The target was an OmpR/PhoB-type domain-containing protein from Hyphomicrobiales.

Target sequence: MPYLFEDFALDGDRRELRRGNELVPIEPQVFDLLQYLIGNRERVVSKDDLVDAVWQGRIVSDATLASRVNAARSALRDNGEQQRLVRTFPRRGFRFVGTVREEAGAEAIAPIEQAKPGLGIPARPSIAVLPFVNLSGDAD

Starting nanobody, numbered sequentially along the chain: QVQLQESGGGLVQAGGSLRLSCAASGNIFSRYAMGWYRQAPGKEREFVAAINIFGTPGYADSVKGRFTISRDNAKNTVYLQMNSLKPEDTAVYYCASGRGRYWGQGTQVTVSS

The two are predicted to dock like this:
């Protein structure tokens, strides 16, 4: 299931990270780390959770973990000063903070999700149709 | 209740092969990396191999190239294919999850020379 954010696509099935049409080189363990952070982007992921999921529960030094997080940032053209997409929360862990869409053609096919539930929605003309709008299904 | 169950141990000649299996409950299998540890008599338990929730494996240096870990998500099961076995591989092999949060009961592997 591909995650789309900025001009990147992270495809878990193909295990590929692309920026536009270019394949971004990335080590398998760094890919898994990034995939885990994006899949759990709604919360700060503790070091223990990340190690348990990605490093098979092996003992990992803080320096090794920091090195792998920095490699993930570099693959996304992020860095430790800006932390544009992968943010460190001191003593708590890490969080992916980019805006993510989960479908490749969200704008192409997606019906307007905003739609509403109920009625409080004004009967506006459908002019504000933004063609890219499939929602994260996990929003629910 | 049993959350990790190993099988597949036994006696094998040096140079032979065995395949170990570990069935896990679904919530353990999907949440934690799965791995194998072993303990020979008089020695400390040592890491052998593990596979994370995305299928990426890792191995101890002593088994690289001879052992292969894999997972079957439909069966909530991990496997350890052990080839080119040596007498030094003789041990009780334990399935483990979550950095040892859960352990199986162990299965004996004996490699005769």
């Amino acid at each position: 299931m591909p995650y789309l954010f900025e001009d990147f696509a992270l495809d878990g099935d193909r295990r590929e990270l692309r920026r536009g049409n270019e394949l971004v080189p990335i080590e398998p363990q760094v890919f898994d780390l990034l995939q885990y952070l994006i899949g759990n982007r709604e919360r700060v992921v503790s070091k223990d959770d990340l190690v348990d999921a990605v490093w098979q529960g092996r003992i990992v030094s803080d320096a090794t973990l920091a090195s792998r997080v920095n490699a993930a940032r570099s693959a996304l053209r992020d860095n430790g000063e800006q932390q544009r997409l992968v943010r460190t929360f001191p003593r708590r862990g890490f969080r992916f903070v980019g805006t993510v869409r989960e479908e490749a053609g969200a704008e192409a096919i997606a019906p307007i999700e905003q739609a509403k539930p109920g009625l409080g929605i004004p009967a506006r003309p459908s002019i504000a149709v933004l063609p890219f709008v499939n929602l994260s299904g996990d929003a629910d | 209740q049993v959350q990790l169950q190993e099988s597949g141990g036994g006696l094998v000649q040096a140079g032979g092969s065995l395949r170990l299996s570990c069935a896990a409950s679904g919530n353990i299998f999907s949440r934690y990396a799965m791995g194998w540890y072993r303990q020979a008599p008089g020695k400390e338990r040592e890491f052998v191999a593990a596979i994370n929730i995305f299928g990426t494996p890792g191995y101890a240096d002593s088994v690289k190239g001879r052992f292969t870990i894999s997972r079957d998500n439909a069966k909530n099961t991990v496997y350890l294919q052990m080839n080119s076995l040596k007498p030094e591989d003789t041990a009780v092999y334990y399935c483990a999850s979550g950095r040892g949060r859960y352990w199986g009961q162990g299965t004996q592997v004996t490699v005769s020379s």

All structures and binding changes here were computed, and none was measured in the lab.

## Candidate 1: G58K

The change G58K, in the nanobody's CDR2, was predicted to strengthen binding. Glycine had only grazed Q56 and R58 in a target loop, whereas lysine lay against both. That put two positive charges close together, but the added packing apparently outweighed any repulsion. This design became the running best.

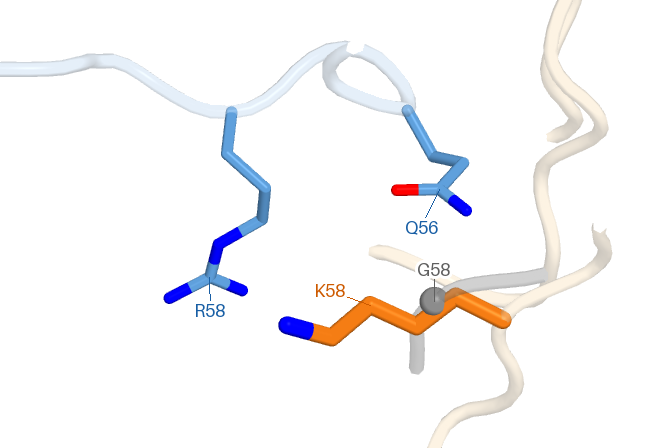
Close-up of G58K beside target Q56 and R58, with the old side chain gray, the new one orange and target residues blue. These views use one predicted model apiece and draw its polar contacts as dashes; a bond that most other predictions lack is treated as absent in the text.

## Candidate 2: I53V and F54M

With I53V and F54M, both in CDR2, computed binding fell sharply. I53 had rested against target Y36 and A53, sharing a backbone hydrogen bond with A53, while F54 had covered D32, Q35 and Y36 on a target helix. A shorter side chain and a missing ring may have loosened that fit, but no reliable pose emerged to check this. The running best kept I53 and F54.

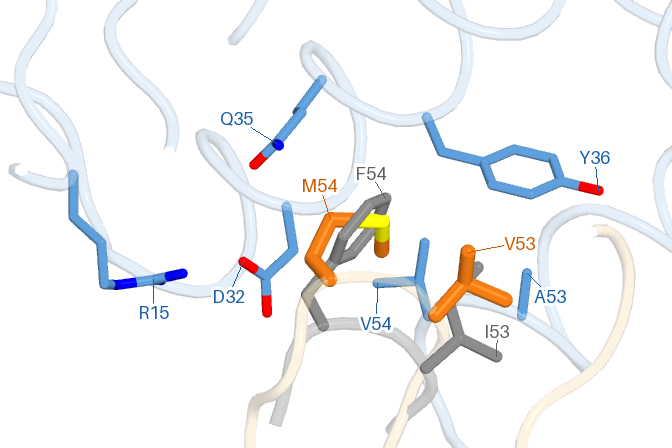
F54M and I53V, with target D32, Q35, Y36 and A53.

## Candidate 3: F54I and R99P

Pairing F54I with R99P scored far below the running best. In CDR3, R99 had formed salt bridges with target D48 and D52 and leaned on V51 and G57. Proline offered no charge, and isoleucine no flat ring to set against target Y36. The resulting pose was uncertain, either change could have been responsible, and neither was kept.

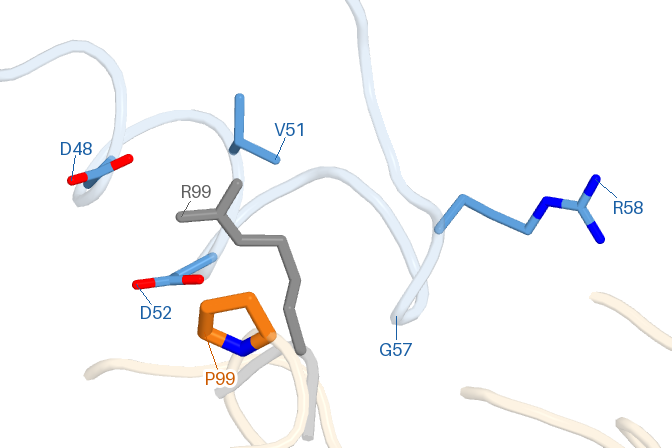
R99P laid onto the earlier design's pose, near target D48, V51, D52 and G57.

## Candidate 4: K58R

K58R ranked better and became the running best. Like lysine, the binder's arginine lay against target Q56 and R58, but it also made a hydrogen bond to the backbone of Q56. Its broad guanidinium group, rich in hydrogen-bond donors, probably suited this loop better, even though the like charge remained nearby and binder A33 lost its packing against Q56.

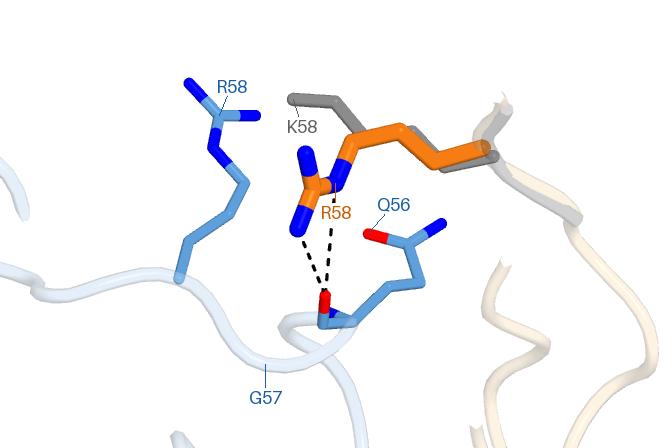
K58R beside target Q56, G57 and R58.

## Candidate 5: N52Q and P57A

The CDR2 changes N52Q and P57A were predicted to weaken binding greatly. N52 had hydrogen-bonded to target D32 and the backbone of V54, whereas P57 had only brushed Q56. Glutamine may have overreached those partners, or losing proline may have relaxed the loop. Without a dependable pose or separate tests, the cause stayed open, and both were dropped.

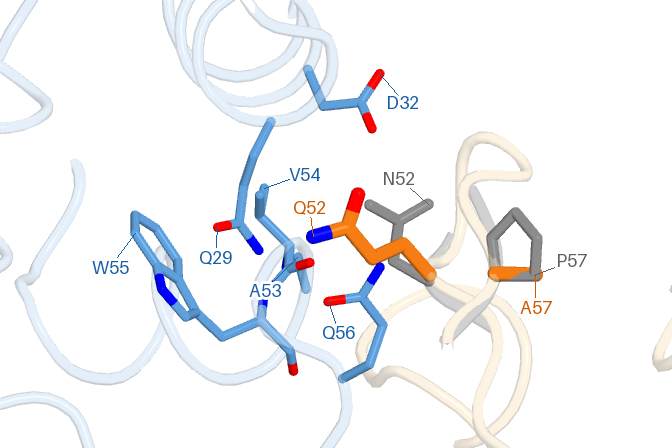
N52Q and P57A laid onto the earlier design's pose, near target D32, V54 and Q56.

## Candidate 6: I53T and G98T

A candidate carrying I53T and G98T ranked far worse and was set aside. Threonine put a smaller, polar group where I53 had met target Y36 and A53. It also added bulk in CDR3, where G98 had sat at the edge of contact with target D52. Either might have disturbed the fit, but the complex could not be placed with confidence.

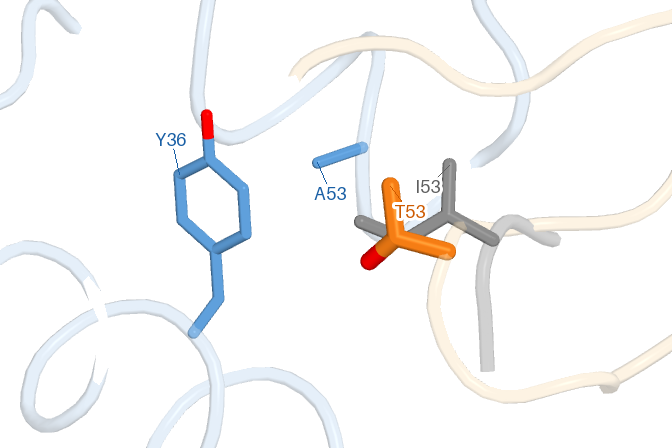
I53T next to target Y36 and A53.

## Candidate 7: G98Y

G98Y alone sent computed binding steeply down. The tyrosine did gain contacts, hydrogen-bonding to target D49 and lying against D52. However, binder Y32 came away from D52, binder A33 lost its backbone-to-backbone bond with that residue despite forming another hydrogen bond to it, and binder N52 switched from the backbone of target V54 to that of A53. The ring seemed to win its contacts by displacing its neighbours, so glycine stayed.

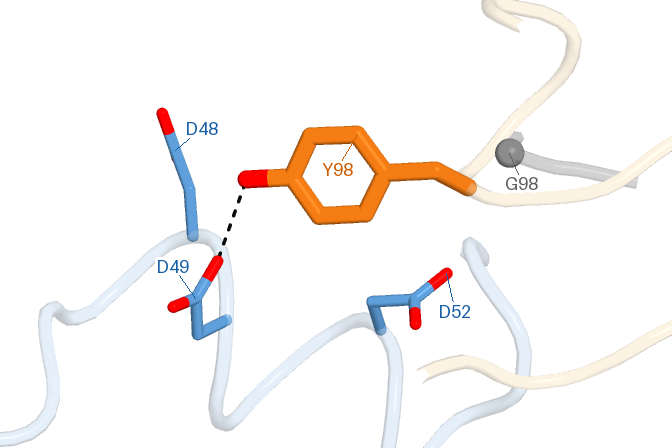
G98Y with target D48, D49 and D52.

## Candidate 8: I51M and R58P

Combining I51M and R58P in CDR2 gave what was expected to be a much weaker binder. I51 had made only glancing contact with target Q56. Proline at 58 could supply neither arginine's reach nor its hydrogen bond to the Q56 backbone. That was a plausible cause, though no trustworthy pose resulted and methionine may have contributed. Both were discarded.

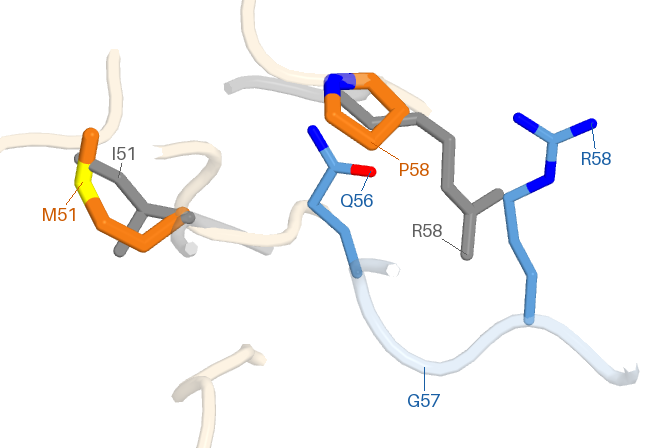
R58P and I51M laid onto the earlier design's pose, beside target Q56, G57 and R58.

## Candidate 9: R58S and R99L

R58S with R99L scored well below the running best and left no convincing pose. Serine was probably too short to lie along target Q56 and R58, and leucine could not form salt bridges with target D48 and D52. Since both arginines went at once, their shares of the loss were unknown. The running best retained both.

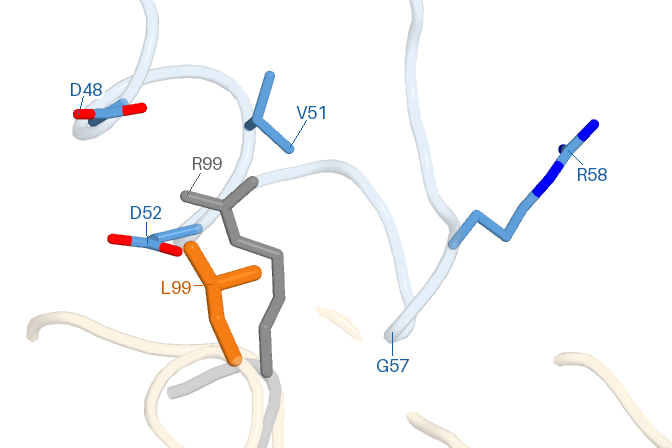
R99L laid onto the earlier design's pose, near target D48, V51 and D52.

## Candidate 10: I53F

On its own, I53F was predicted to weaken binding severely and was rejected. Phenylalanine preserved the hydrophobic character of the side chain facing target Y36 and A53, but was larger and more rigid. It may not have fitted there, although the pose was too uncertain to show a clash.

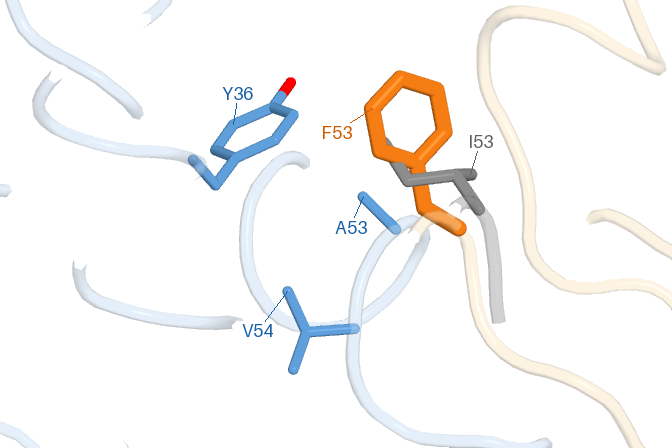
I53F laid onto the earlier design's pose, by target Y36, A53 and V54.

## Candidate 11: I53L

I53L ranked far worse too. Leucine still touched target A53, but lost both the backbone hydrogen bond to it and the packing on Y36. Farther away, binder A33 lost its backbone bond to target D52, and binder T56 its hydrogen bond to target R15. Leucine and isoleucine are the same size and differ in branching, which suggested that this site was sensitive to shape. Isoleucine remained.

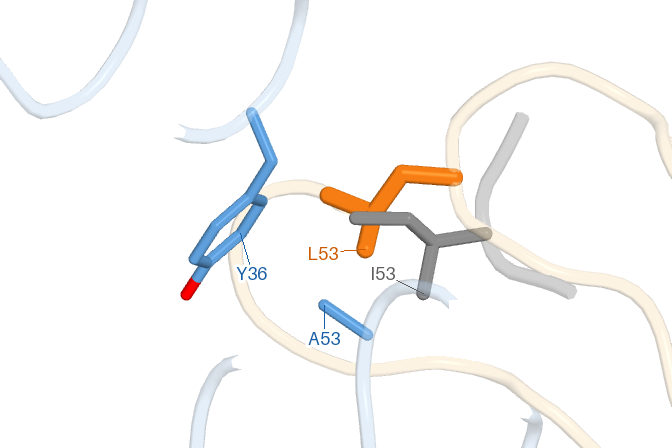
I53L against target Y36 and A53.

## Candidate 12: Y32H and N52Y

Computed binding dropped a long way with Y32H and N52Y, and neither was carried forward. In CDR1, Y32 had rested on target D52, and histidine offered a smaller ring. In CDR2, tyrosine replaced the compact amide that had bonded to target D32 and V54. Crowding there was conceivable, but the unresolved pose could not separate the two effects.

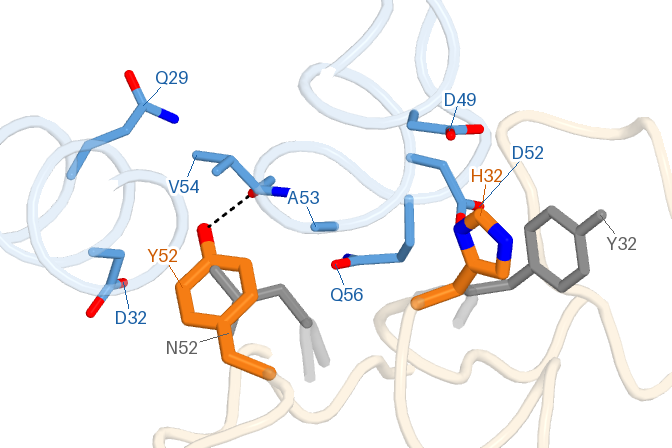
N52Y and Y32H, with target D32, D52 and V54.

## Candidate 13: R99Y

R99Y was expected to make a far weaker binder, so arginine was retained. Tyrosine could pack and donate a hydrogen bond, but had no charge to pair with target D48 and D52. Although no reliable pose was found, this single change suggested that the acidic patch needed a positive partner, consistent with the pairs containing R99P and R99L.

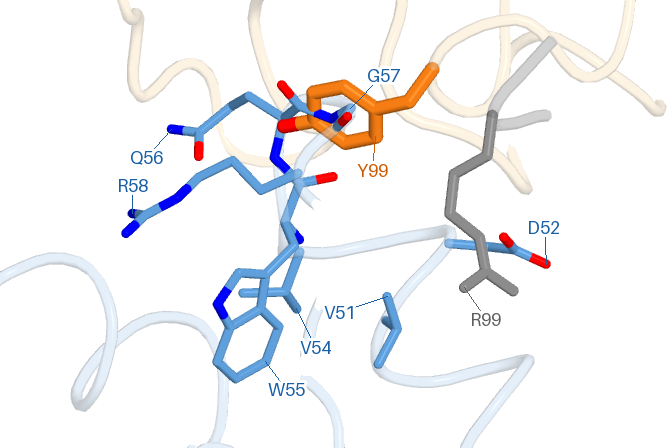
R99Y laid onto the earlier design's pose, near target V51, D52 and G57.

## Candidate 14: T56K

The CDR2 change T56K scored far below the running best. Threonine had hydrogen-bonded to both target R15, on a strand, and D32, while its backbone bonded to target Q56. Lysine might have paired with D32, but was probably too long for this spot and liable to repel R15. Its pose remained in doubt, and threonine stayed.

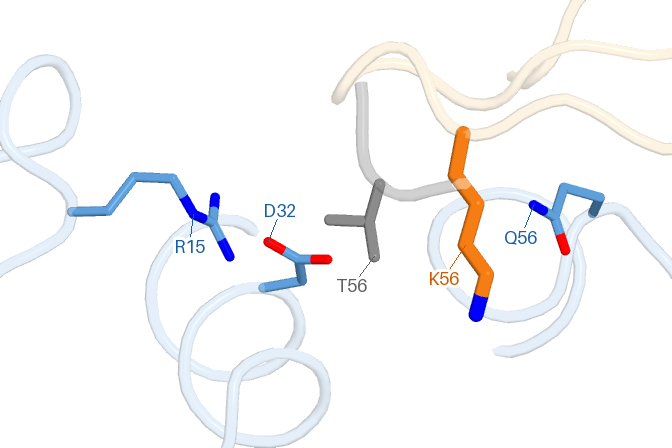
T56K among target R15, D32 and Q56.

## Candidate 15: Y32K and Y59K

With Y32K and Y59K, computed binding went up. Lysine at 32 kept tyrosine's packing on target D52 and added a salt bridge to it. Position 59, in CDR2, made no lasting target contact before or after, and binder R31 came close to the similarly charged target R43. The new salt bridge was the likeliest benefit, but neither change was tested alone. Both entered the running best.

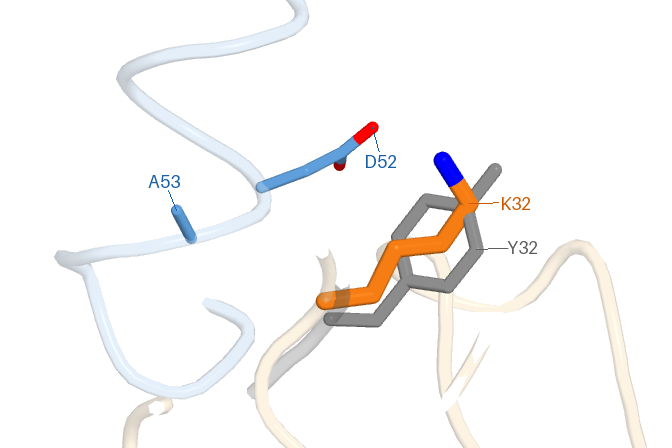
Y32K beside target D52 and A53.

## Candidate 16: I51S and F54N

I51S and F54N together ranked much worse and were not adopted. Each swapped a hydrophobic side chain for a small polar one. I51 had scarcely reached target Q56, though it may have supported CDR2, while F54 had spanned target D32, Q35 and Y36. With no credible pose, the loss could not be assigned to either.

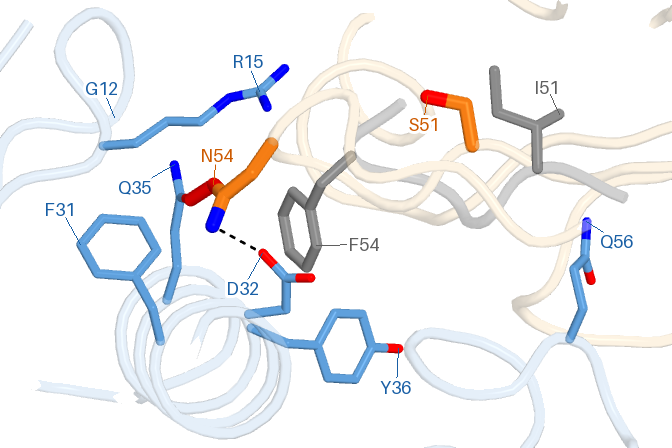
F54N and I51S, with target D32, Q35, Y36 and Q56.

## Candidate 17: F54G

F54G was predicted to weaken binding drastically, and the running best was unchanged. Glycine removed the whole side chain that had covered target D32, Q35 and Y36, and could also have made the loop more flexible. The pose was unreliable, but this isolated change suggested that the ring mattered, in keeping with the pairs containing F54M, F54I and F54N.

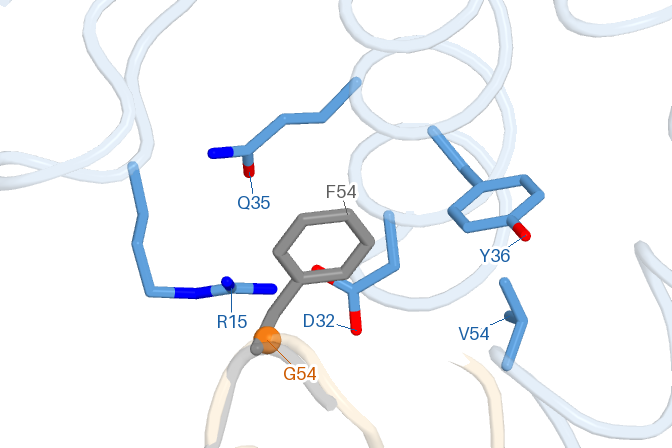
F54G laid onto the earlier design's pose, near target D32, Q35 and Y36.

## Candidate 18: R58Q

R58Q scored far below the running best, which kept its arginine. Glutamine removed the like-charge pairing with target R58, but also lost the packing against it and the hydrogen bond to the backbone of target Q56. It still touched Q56, while binder N52 and T56 each lost a contact with that residue. Reach and hydrogen bonding seemed to count for more here than avoiding a nearby positive charge.

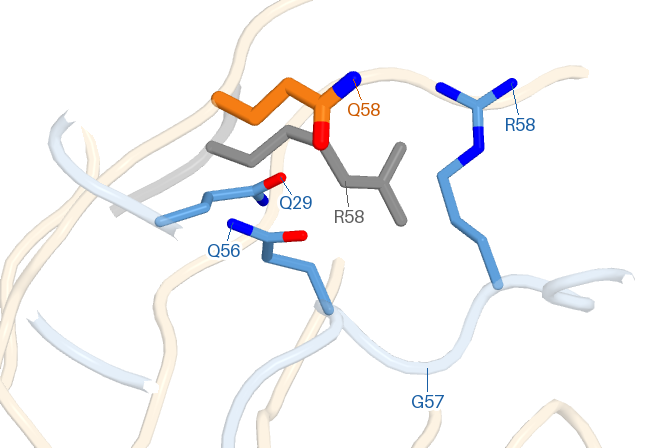
R58Q beside target Q56, G57 and R58.

## The design and its target

The best design overall was candidate 15, carrying Y32K, G58R and Y59K. It ranked far better than the starting nanobody, with a confidently predicted interface.

Final sequence: QVQLQESGGGLVQAGGSLRLSCAASGNIFSRKAMGWYRQAPGKEREFVAAINIFGTPRKADSVKGRFTISRDNAKNTVYLQMNSLKPEDTAVYYCASGRGRYWGQGTQVTVSS

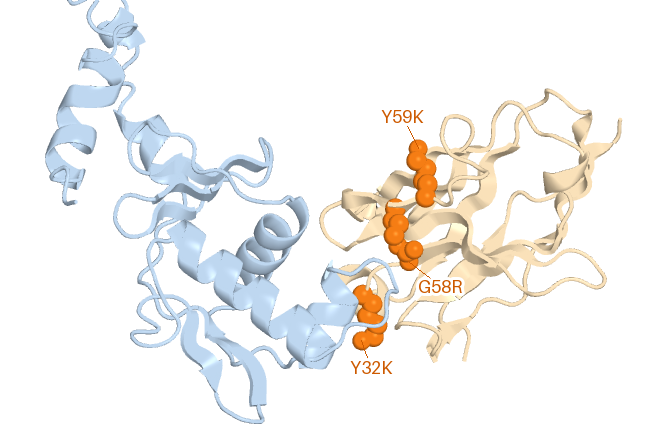
The whole final complex, with the target pale blue, the binder pale orange and side chains that differ from the start as orange spheres.

The predictions favored positive side chains facing the target's acidic helical patch. Binder R99 paired with D48 and D52, K32 and R101 with D52, and R31 with D49. Binder A33 added a backbone hydrogen bond to D52.

In CDR2, they favored a close match of shape: isoleucine at 53 against target Y36 and A53, and phenylalanine at 54 across D32, Q35 and Y36. Compact polar residues supplied hydrogen bonds, N52 to target D32 and V54, and T56 to target R15 and D32. At binder position 58, a long side chain able to lie along the target loop and bond to the Q56 backbone did best, with arginine ahead of lysine.

The predictions argued against removing the charge at binder position 99, reshaping 53, stripping the ring from 54, shortening 58, or putting bulky side chains at 56 or 98. At 98, even new contacts did not compensate for disturbing the existing ones.